Biochemist: Which surface of this Streptosporangiaceae ester cyclase does the nanobody cover?

The target is MSDLWAVKRQLADALNEHNLEAVLEVFSPDAVLVSPFGVAEGHEQIGWMYEQVFRSFPDFQLIVWYEATACDAPMMVEWTATGTHLGPILLPDGREMEATNRPVTFRGTCASFVEDGKIKTHREYFDQLELYTQLGLGLAEVAS

The starting nanobody is EVQLVESGGGLVQAGGSLRLSCVASGIIISDASLAWYRQPPGNERDWVATINPYRTFYADSVKGRFTVSRDNAKNTLYLQMNSLEPEDTATYYCWDFLNKIWGQGTLVTVSS

Folding the sequences together gives this model.
């Protein structure tokens, strides 16, 4: 109804334009971003995290399904991300994986809490197995 | 069902030009996120270029020489390749990110 969702559209547009300054304008200065890649507090850390996304996937695209939910407090959407793995990616165990040149397509959801027209808290959820198997990784049994 | 068919490959002298085509069916090319890849003989597939509704992106090795474009009326993606070098010799594939579909490829051979 109102443009409550304008903030989310602005974020997606900025990400698809690879415009880091525009991305950061969507976040409050003390915003917290939580994702499977880690926690980022404030513009410096959030900027670094998105820079790693663009570094790993220079052709990154986000496709957002705004009508996936009716939830607006927090605002929740489903998304699909696409890209080509052309730069190092940080793995959960702290190692960097070298570029594989493989294309990826993976899905997720996010929830955003907005205050004063800016994102204050942003939480990302995605299927890490979907991502890593496309990069050539898989599950391994714990050694017995 | 989504299908991608490449054409336009062939033998060309170094410094020459070729235009590759990728004809799509089952998708609307103007809305799609698509890429060109190439597989040099004996090597793995390498990324060449991506086009999506917002932007185009190019590998450093082809920037300034290759151009991606769309013809919406023909539902076709193009790769214009200029100033070809022997290192550009490869089978060229188009890729649809959302449907995870490759074309069958078209061979480009650049002789010195």
């Amino acid at each position: 109804m109102s443009d409550l969702w304008a903030v989310k559209r602005q974020l997606a547009d900025a990400l698809n334009e690879h415009n880091l300054e525009a991305v950061l304008e969507v976040f409050s200065p003390d915003a917290v971003l939580v994702s499977p890649f880690g926690v980022a507090e404030g513009h410096e850390q959030i900027g670094w995290m998105y820079e790693q996304v663009f570094r790993s996937f220079p052709d990154f695209q986000l496709i957002v399904w705004y009508e996936a939910t009716a939830c607006d407090a927090p605002m929740m959407v489903e998304w699909t991300a696409t890209g080509t793995h052309l730069g190092p990616i940080l793995l959960p165990d702290g190692r960097e994986m070298e570029a594989t040149n493989r294309p990826v397509t993976f899905r997720g959801t996010c929830a955003s809490f907005v205050e004063d027209g800016k994102i204050k808290t942003h939480r990302e959820y995605f299927d890490q197995l979907e991502l890593y198997t496309q990069l050539g990784l898989g599950l391994a049994e714990v050694a017995s | 069902e989504v299908q991608l068919v490449e054409s336009g490959g062939g033998l060309v002298q170094a410094g020459g030009s070729l235009r590759l085509s990728c004809v799509a069916s089952g998708i609307i090319i103007s809305d799609a996120s698509l890429a060109w890849y190439r597989q040099p003989p004996g090597n793995e597939r390498d990324w060449v270029a991506t086009i999506n509704p917002y932007r185009t992106f190019y590998a450093d090795s082809v920037k300034g020489r290759f151009t991606v474009s769309r013809d919406n009326a023909k539902n076709t993606l193009y790769l214009q390749m200029n100033s070809l070098e022997p290192e550009d010799t490869a089978t060229y594939y188009c890729w649809d990110f959302l449907n995870k579909i490759w074309g069958q490829g078209t061979l480009v051979t650049v002789s010195s």

Structural biologist: It covers several strands, including the target's Gln61, Thr82 and Pro103, a loop around Asp59, and a helix bearing Asn16 and Glu17. Numbering is sequential along each chain, with no antibody scheme. All structures and binding changes here are computed predictions, unconfirmed by measurement.

Biochemist: What does the binder mutation Phe97Asn do in CDR3?

Structural biologist: Predicted affinity falls sharply. Phe97 lies against the target's Thr82, Gly83 and Pro103, and its backbone hydrogen-bonds to Thr105. The variant cannot be placed reliably, perhaps because a small amide cannot cover that patch.

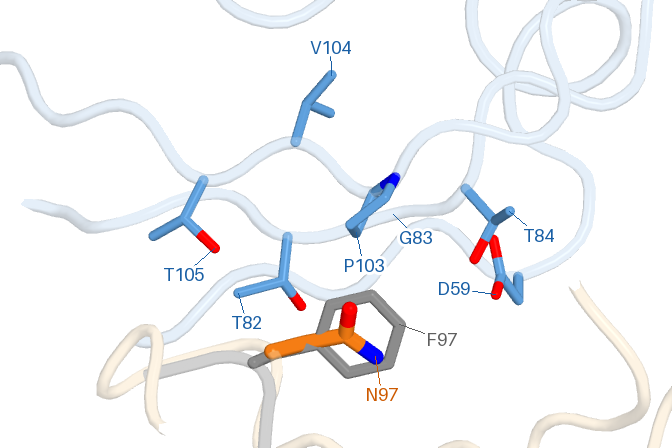
Phe97Asn, with the old side chain gray, the new one orange, and target residues including Thr82, Gly83 and Pro103 blue. Here and below, any dashes link polar atoms that lie close in one sampled model; the description keeps to bonds found in a majority of the models.

Biochemist: And Leu98Ile, next door?

Structural biologist: Predicted affinity holds level. Both hydrophobic isomers touch the target's Ile63, and the starting design stays.

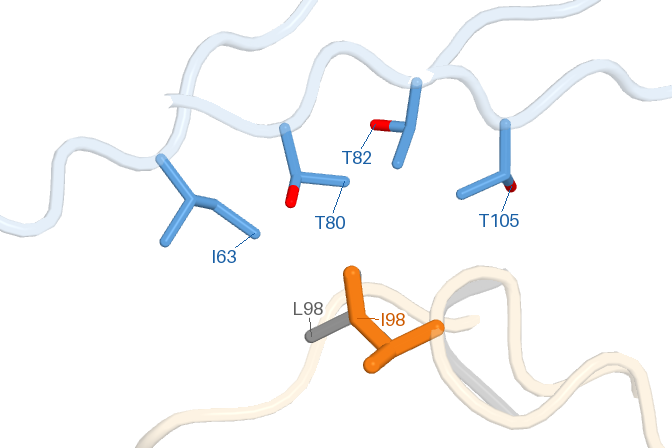
Leu98Ile beside target Ile63 and Thr80.

Biochemist: What about Asn52Tyr in CDR2?

Structural biologist: Little change is expected. Tyrosine keeps the contact with target Gln61 and adds hydrogen bonds to Thr82 and the Asp59 backbone. The binder's Ser33 and Tyr54 lose their hydrogen bonds, however, which may cancel the gain.

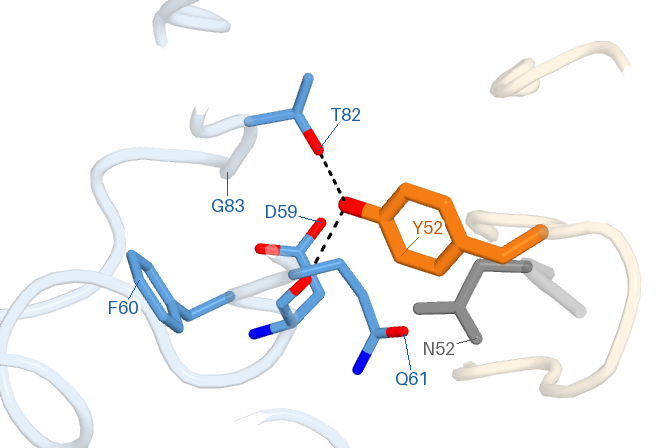
Asn52Tyr with target Asp59, Gln61 and Thr82.

Biochemist: How does Pro53Asn fare?

Structural biologist: Predicted affinity rises, making this the best design so far. Either residue only grazes target Gln61, so direct contacts don't explain it. Removing proline may let the loop settle differently; elsewhere, binder Leu98 now reaches target Thr80.

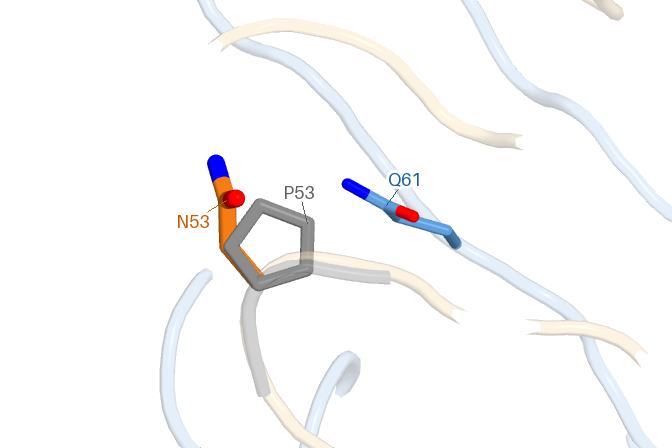
Pro53Asn near target Gln61.

Biochemist: Keeping Asn53, what about Asn52Trp with Phe57His?

Structural biologist: Predicted affinity is about the same, so neither is kept. Tryptophan reaches target Ile63 but gives up a hydrogen bond to Gln61, while histidine bonds to Gln61 and the Pro58 backbone. Other contacts come and go, suggesting an even trade.

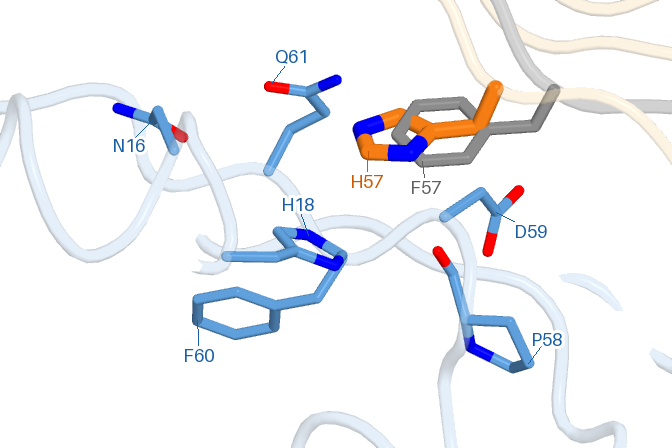
Phe57His among target His18, Pro58, Asp59 and Gln61.

Biochemist: And Phe57Tyr in CDR2 with Lys100Glu in CDR3?

Structural biologist: The pair is expected to help, and both carry forward. Tyrosine rests on target Pro58 and Asp59 as phenylalanine does. Glutamate keeps lysine's contact with target Thr105 and adds a salt bridge to Arg107. That charge match is a plausible cause, though neither mutation is tested alone.

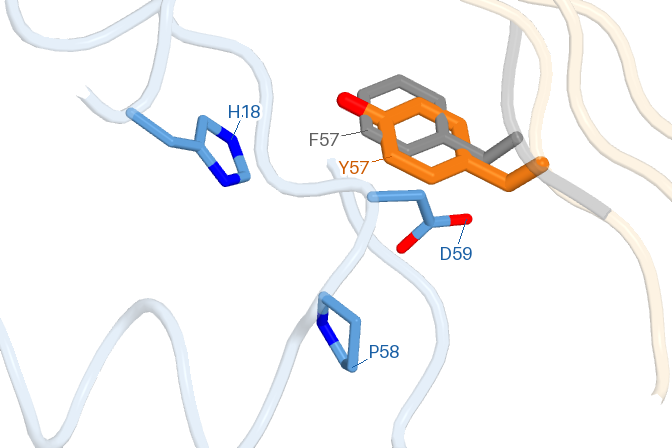
Phe57Tyr beside target His18, Pro58 and Asp59.

Biochemist: What does Arg55Gln do in CDR2?

Structural biologist: It leaves predicted affinity steady. Arginine's hydrogen bond to the target's Glu17 backbone disappears, and glutamine merely brushes the helix, so that bond seems dispensable. Arg55 stays.

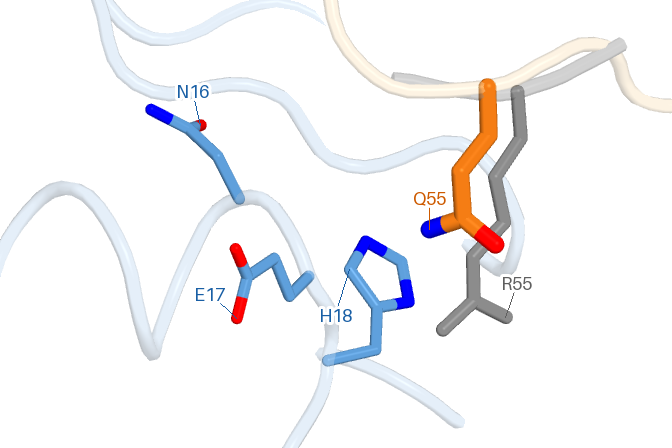
Arg55Gln near target Asn16, Glu17 and His18.

Biochemist: What if Asn52Tyr and Phe97Asn come together?

Structural biologist: They are expected to hurt badly. The original residues touch target Gln61 and the Pro103 patch, respectively, but the variant has no trustworthy placement. Phe97Asn is the likelier cause, given how each behaves alone.

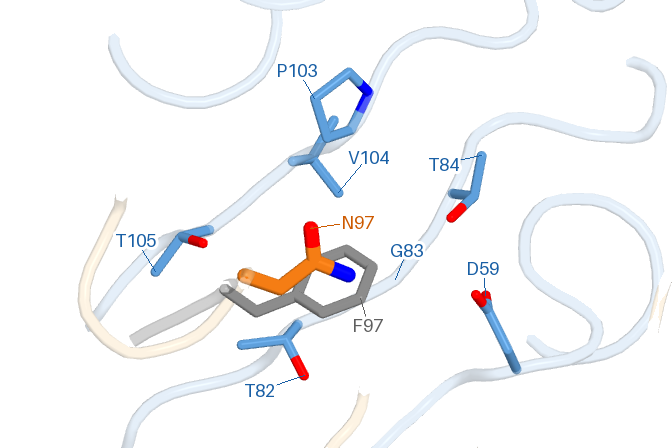
Phe97Asn with target Thr82, Pro103 and Thr105.

Biochemist: How about Asn52Asp with Tyr54Phe?

Structural biologist: Predicted affinity falls steeply. Asp52 still meets target Gln61, now with a hydrogen bond, and Phe54 still lies against Asn16 and Glu17, but the hydroxyl's bond to target Asp13 is gone. Placing a negative charge near target Asp59 may be costly, although the two effects cannot be separated.

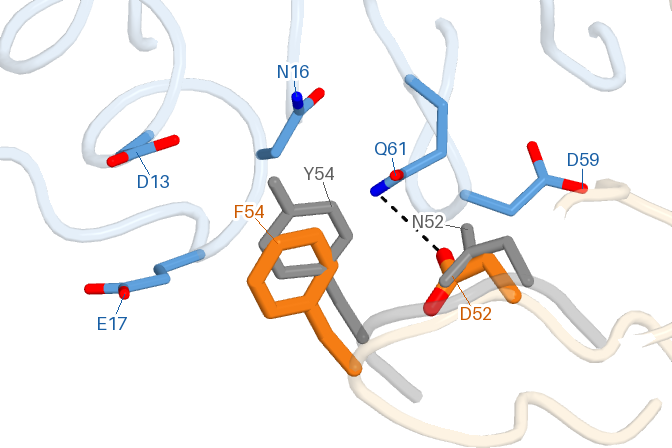
Asn52Asp and Tyr54Phe with target Asp13, Asn16, Asp59 and Gln61.

Biochemist: And Tyr57Ile?

Structural biologist: Predicted affinity rises, and Ile57 joins Asn53 and Glu100 in the best design so far. Like tyrosine, it touches target Pro58 and Asp59. Binder Thr50 gains a hydrogen bond to target Thr84, and binder Asn52 to Gln61 and the Asp59 backbone, while contacts with target Glu17 are lost. The smaller side chain may let CDR2 sit closer to the strands.

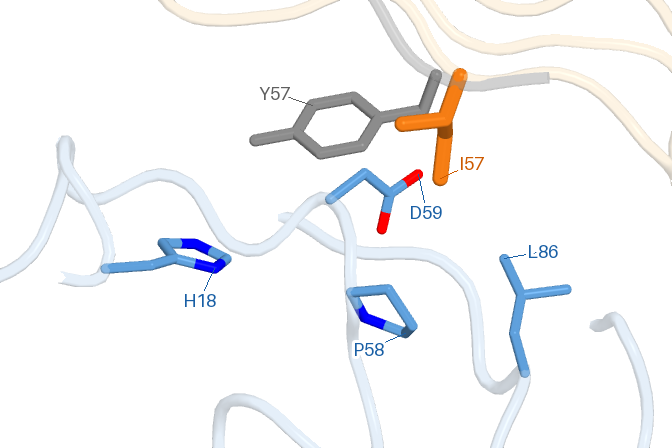
Tyr57Ile beside target Pro58, Asp59 and Leu86.

Biochemist: What about Ser33Asp in CDR1 with Tyr54Ile?

Structural biologist: A large fall in affinity is predicted. Beforehand, Ser33 hydrogen-bonds to target Gln61, and Tyr54 leans on Asn16 and Gln61. The new arrangement is too uncertain to read; the added charge, the lost ring or both could be responsible.

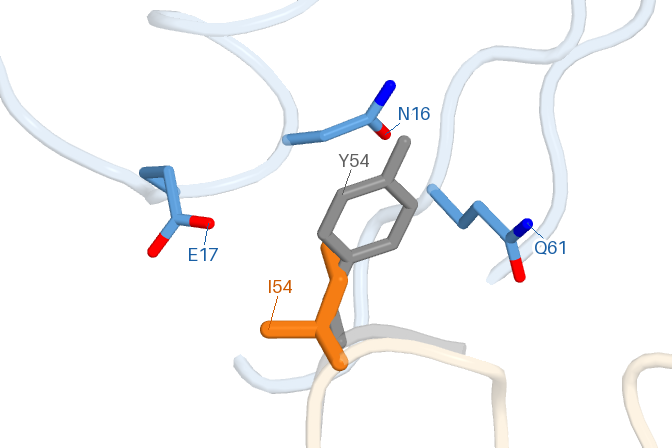
Tyr54Ile laid onto the earlier design's pose, near target Asn16, Glu17 and Gln61.

Biochemist: How does Phe97Tyr compare?

Structural biologist: It is expected to be neutral, so Phe97 stays. Tyrosine preserves the contacts with target Thr82, Gly83, Pro103 and Thr105 and adds a hydrogen bond to Thr84. The ring seems to be what matters; a hydroxyl must shed water to bond, which can offset its benefit.

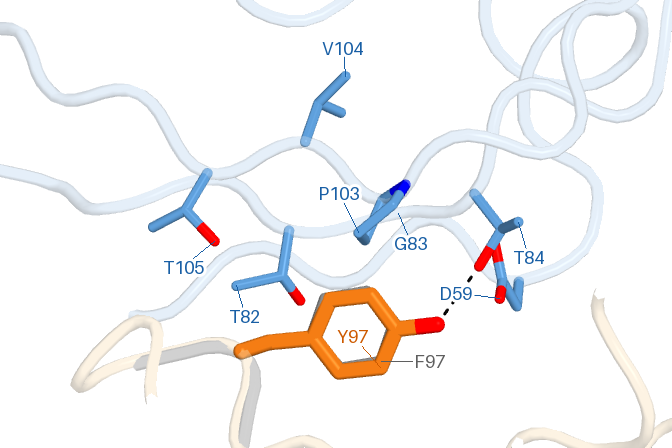
Phe97Tyr with target Thr82, Thr84 and Pro103.

Biochemist: And Asn53Ser?

Structural biologist: Predicted affinity hardly moves, and Asn53 remains. Both residues scarcely reach target Gln61, though binder Asn52 loses its hydrogen bond there. This fits the idea that the earlier gain comes from removing proline.

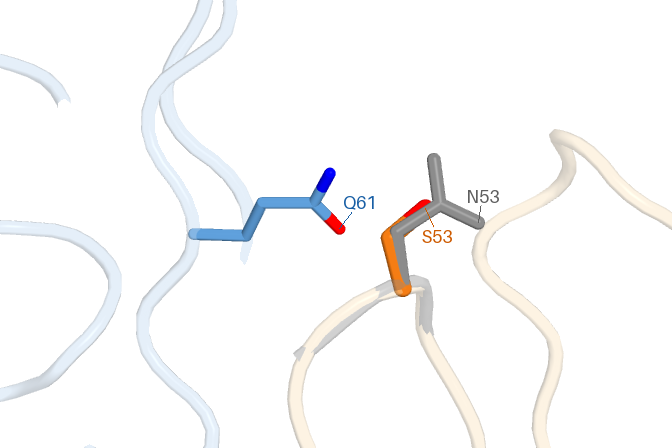
Asn53Ser near target Gln61.

Biochemist: What does Ile57Arg do?

Structural biologist: It is expected to hurt greatly. Arginine hydrogen-bonds to the target's Pro58 backbone but loses isoleucine's snug fit against Pro58 and Asp59, and binder Thr50 loses its bond to target Thr84. That fit apparently outweighs bringing a positive charge near Asp59.

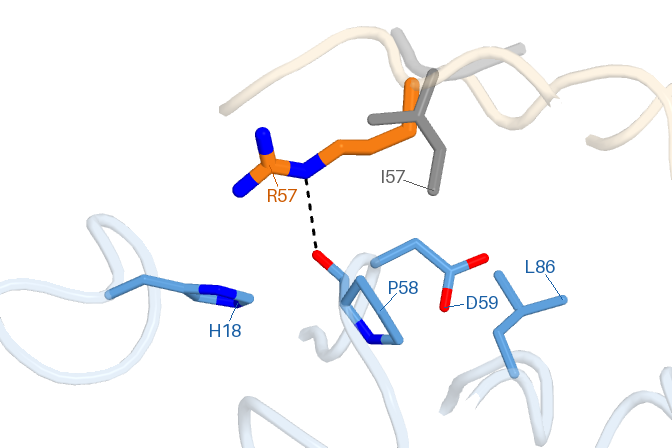
Ile57Arg beside target His18, Pro58 and Asp59.

Biochemist: What about Asn52Thr with Tyr54Asp?

Structural biologist: Predicted affinity roughly matches the best design so far, which stands. Thr52 keeps the hydrogen bond to target Gln61 but not to Asp59. Asp54 still touches target Asn16 and now bonds to Gln61, perhaps compensating for bonds lost by the binder's Ser33 and Thr50.

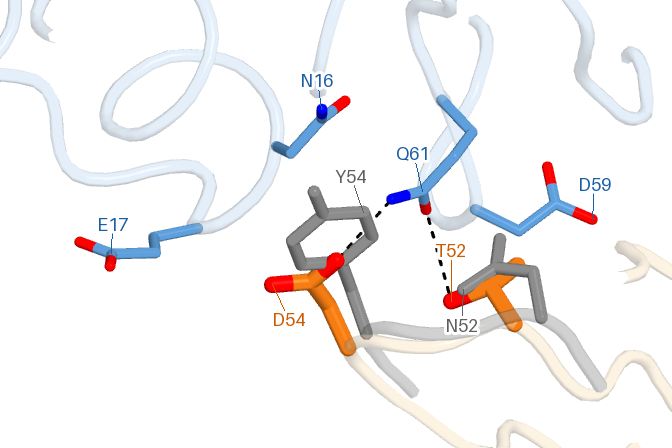
Asn52Thr and Tyr54Asp with target Asn16, Asp59 and Gln61.

Biochemist: And Tyr54Arg with Leu98Ile?

Structural biologist: No real change is predicted, and neither is kept. Arg54 leaves target Gln61 and forms salt bridges with Asp13 and Glu17. Ile98 retains target Ile63 but loses Thr80, and binder Thr50 loses its bond to Thr84. The gains and losses may balance.

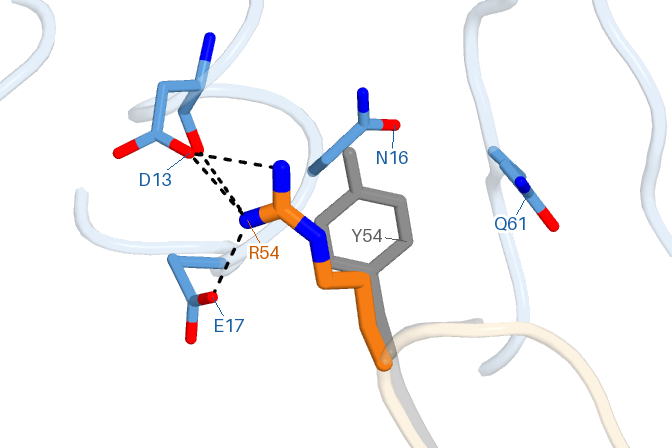
Tyr54Arg among target Asp13, Asn16 and Glu17.

Biochemist: Which design is best overall?

Structural biologist: The one carrying Pro53Asn, Phe57Ile and Lys100Glu, with predicted affinity far above the start.

Its sequence is EVQLVESGGGLVQAGGSLRLSCVASGIIISDASLAWYRQPPGNERDWVATINNYRTIYADSVKGRFTVSRDNAKNTLYLQMNSLEPEDTATYYCWDFLNEIWGQGTLVTVSS

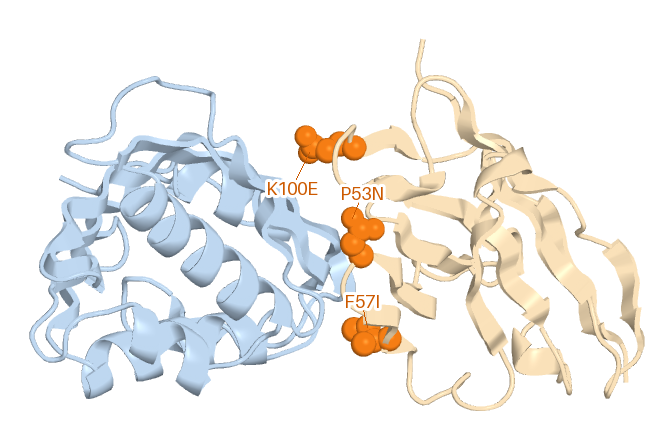
The whole complex, with the target pale blue, the binder pale orange, and its Asn53, Ile57 and Glu100 side chains as orange spheres.

Biochemist: So what does this target want from a binder?

Structural biologist: The predictions favor an aromatic ring at binder position 97 over target Thr82, Gly83 and Pro103, an aliphatic residue at 98 against Ile63, and a compact hydrophobe at 57 against Pro58 and Asp59. They also favor a small polar residue over proline at 53 and, less certainly, glutamate at 100 facing target Arg107. The binder's Tyr37, Trp47, Trp95 and Trp102 supply further contacts, though none is varied.

Binder positions 52, 54 and 55 accept several substitutions, but extra hydrogen bonds or salt bridges from those substitutions bring no predicted gain. The predictions argue against asparagine at 97, arginine at 57, and the pairs Asn52Asp with Tyr54Phe and Ser33Asp with Tyr54Ile.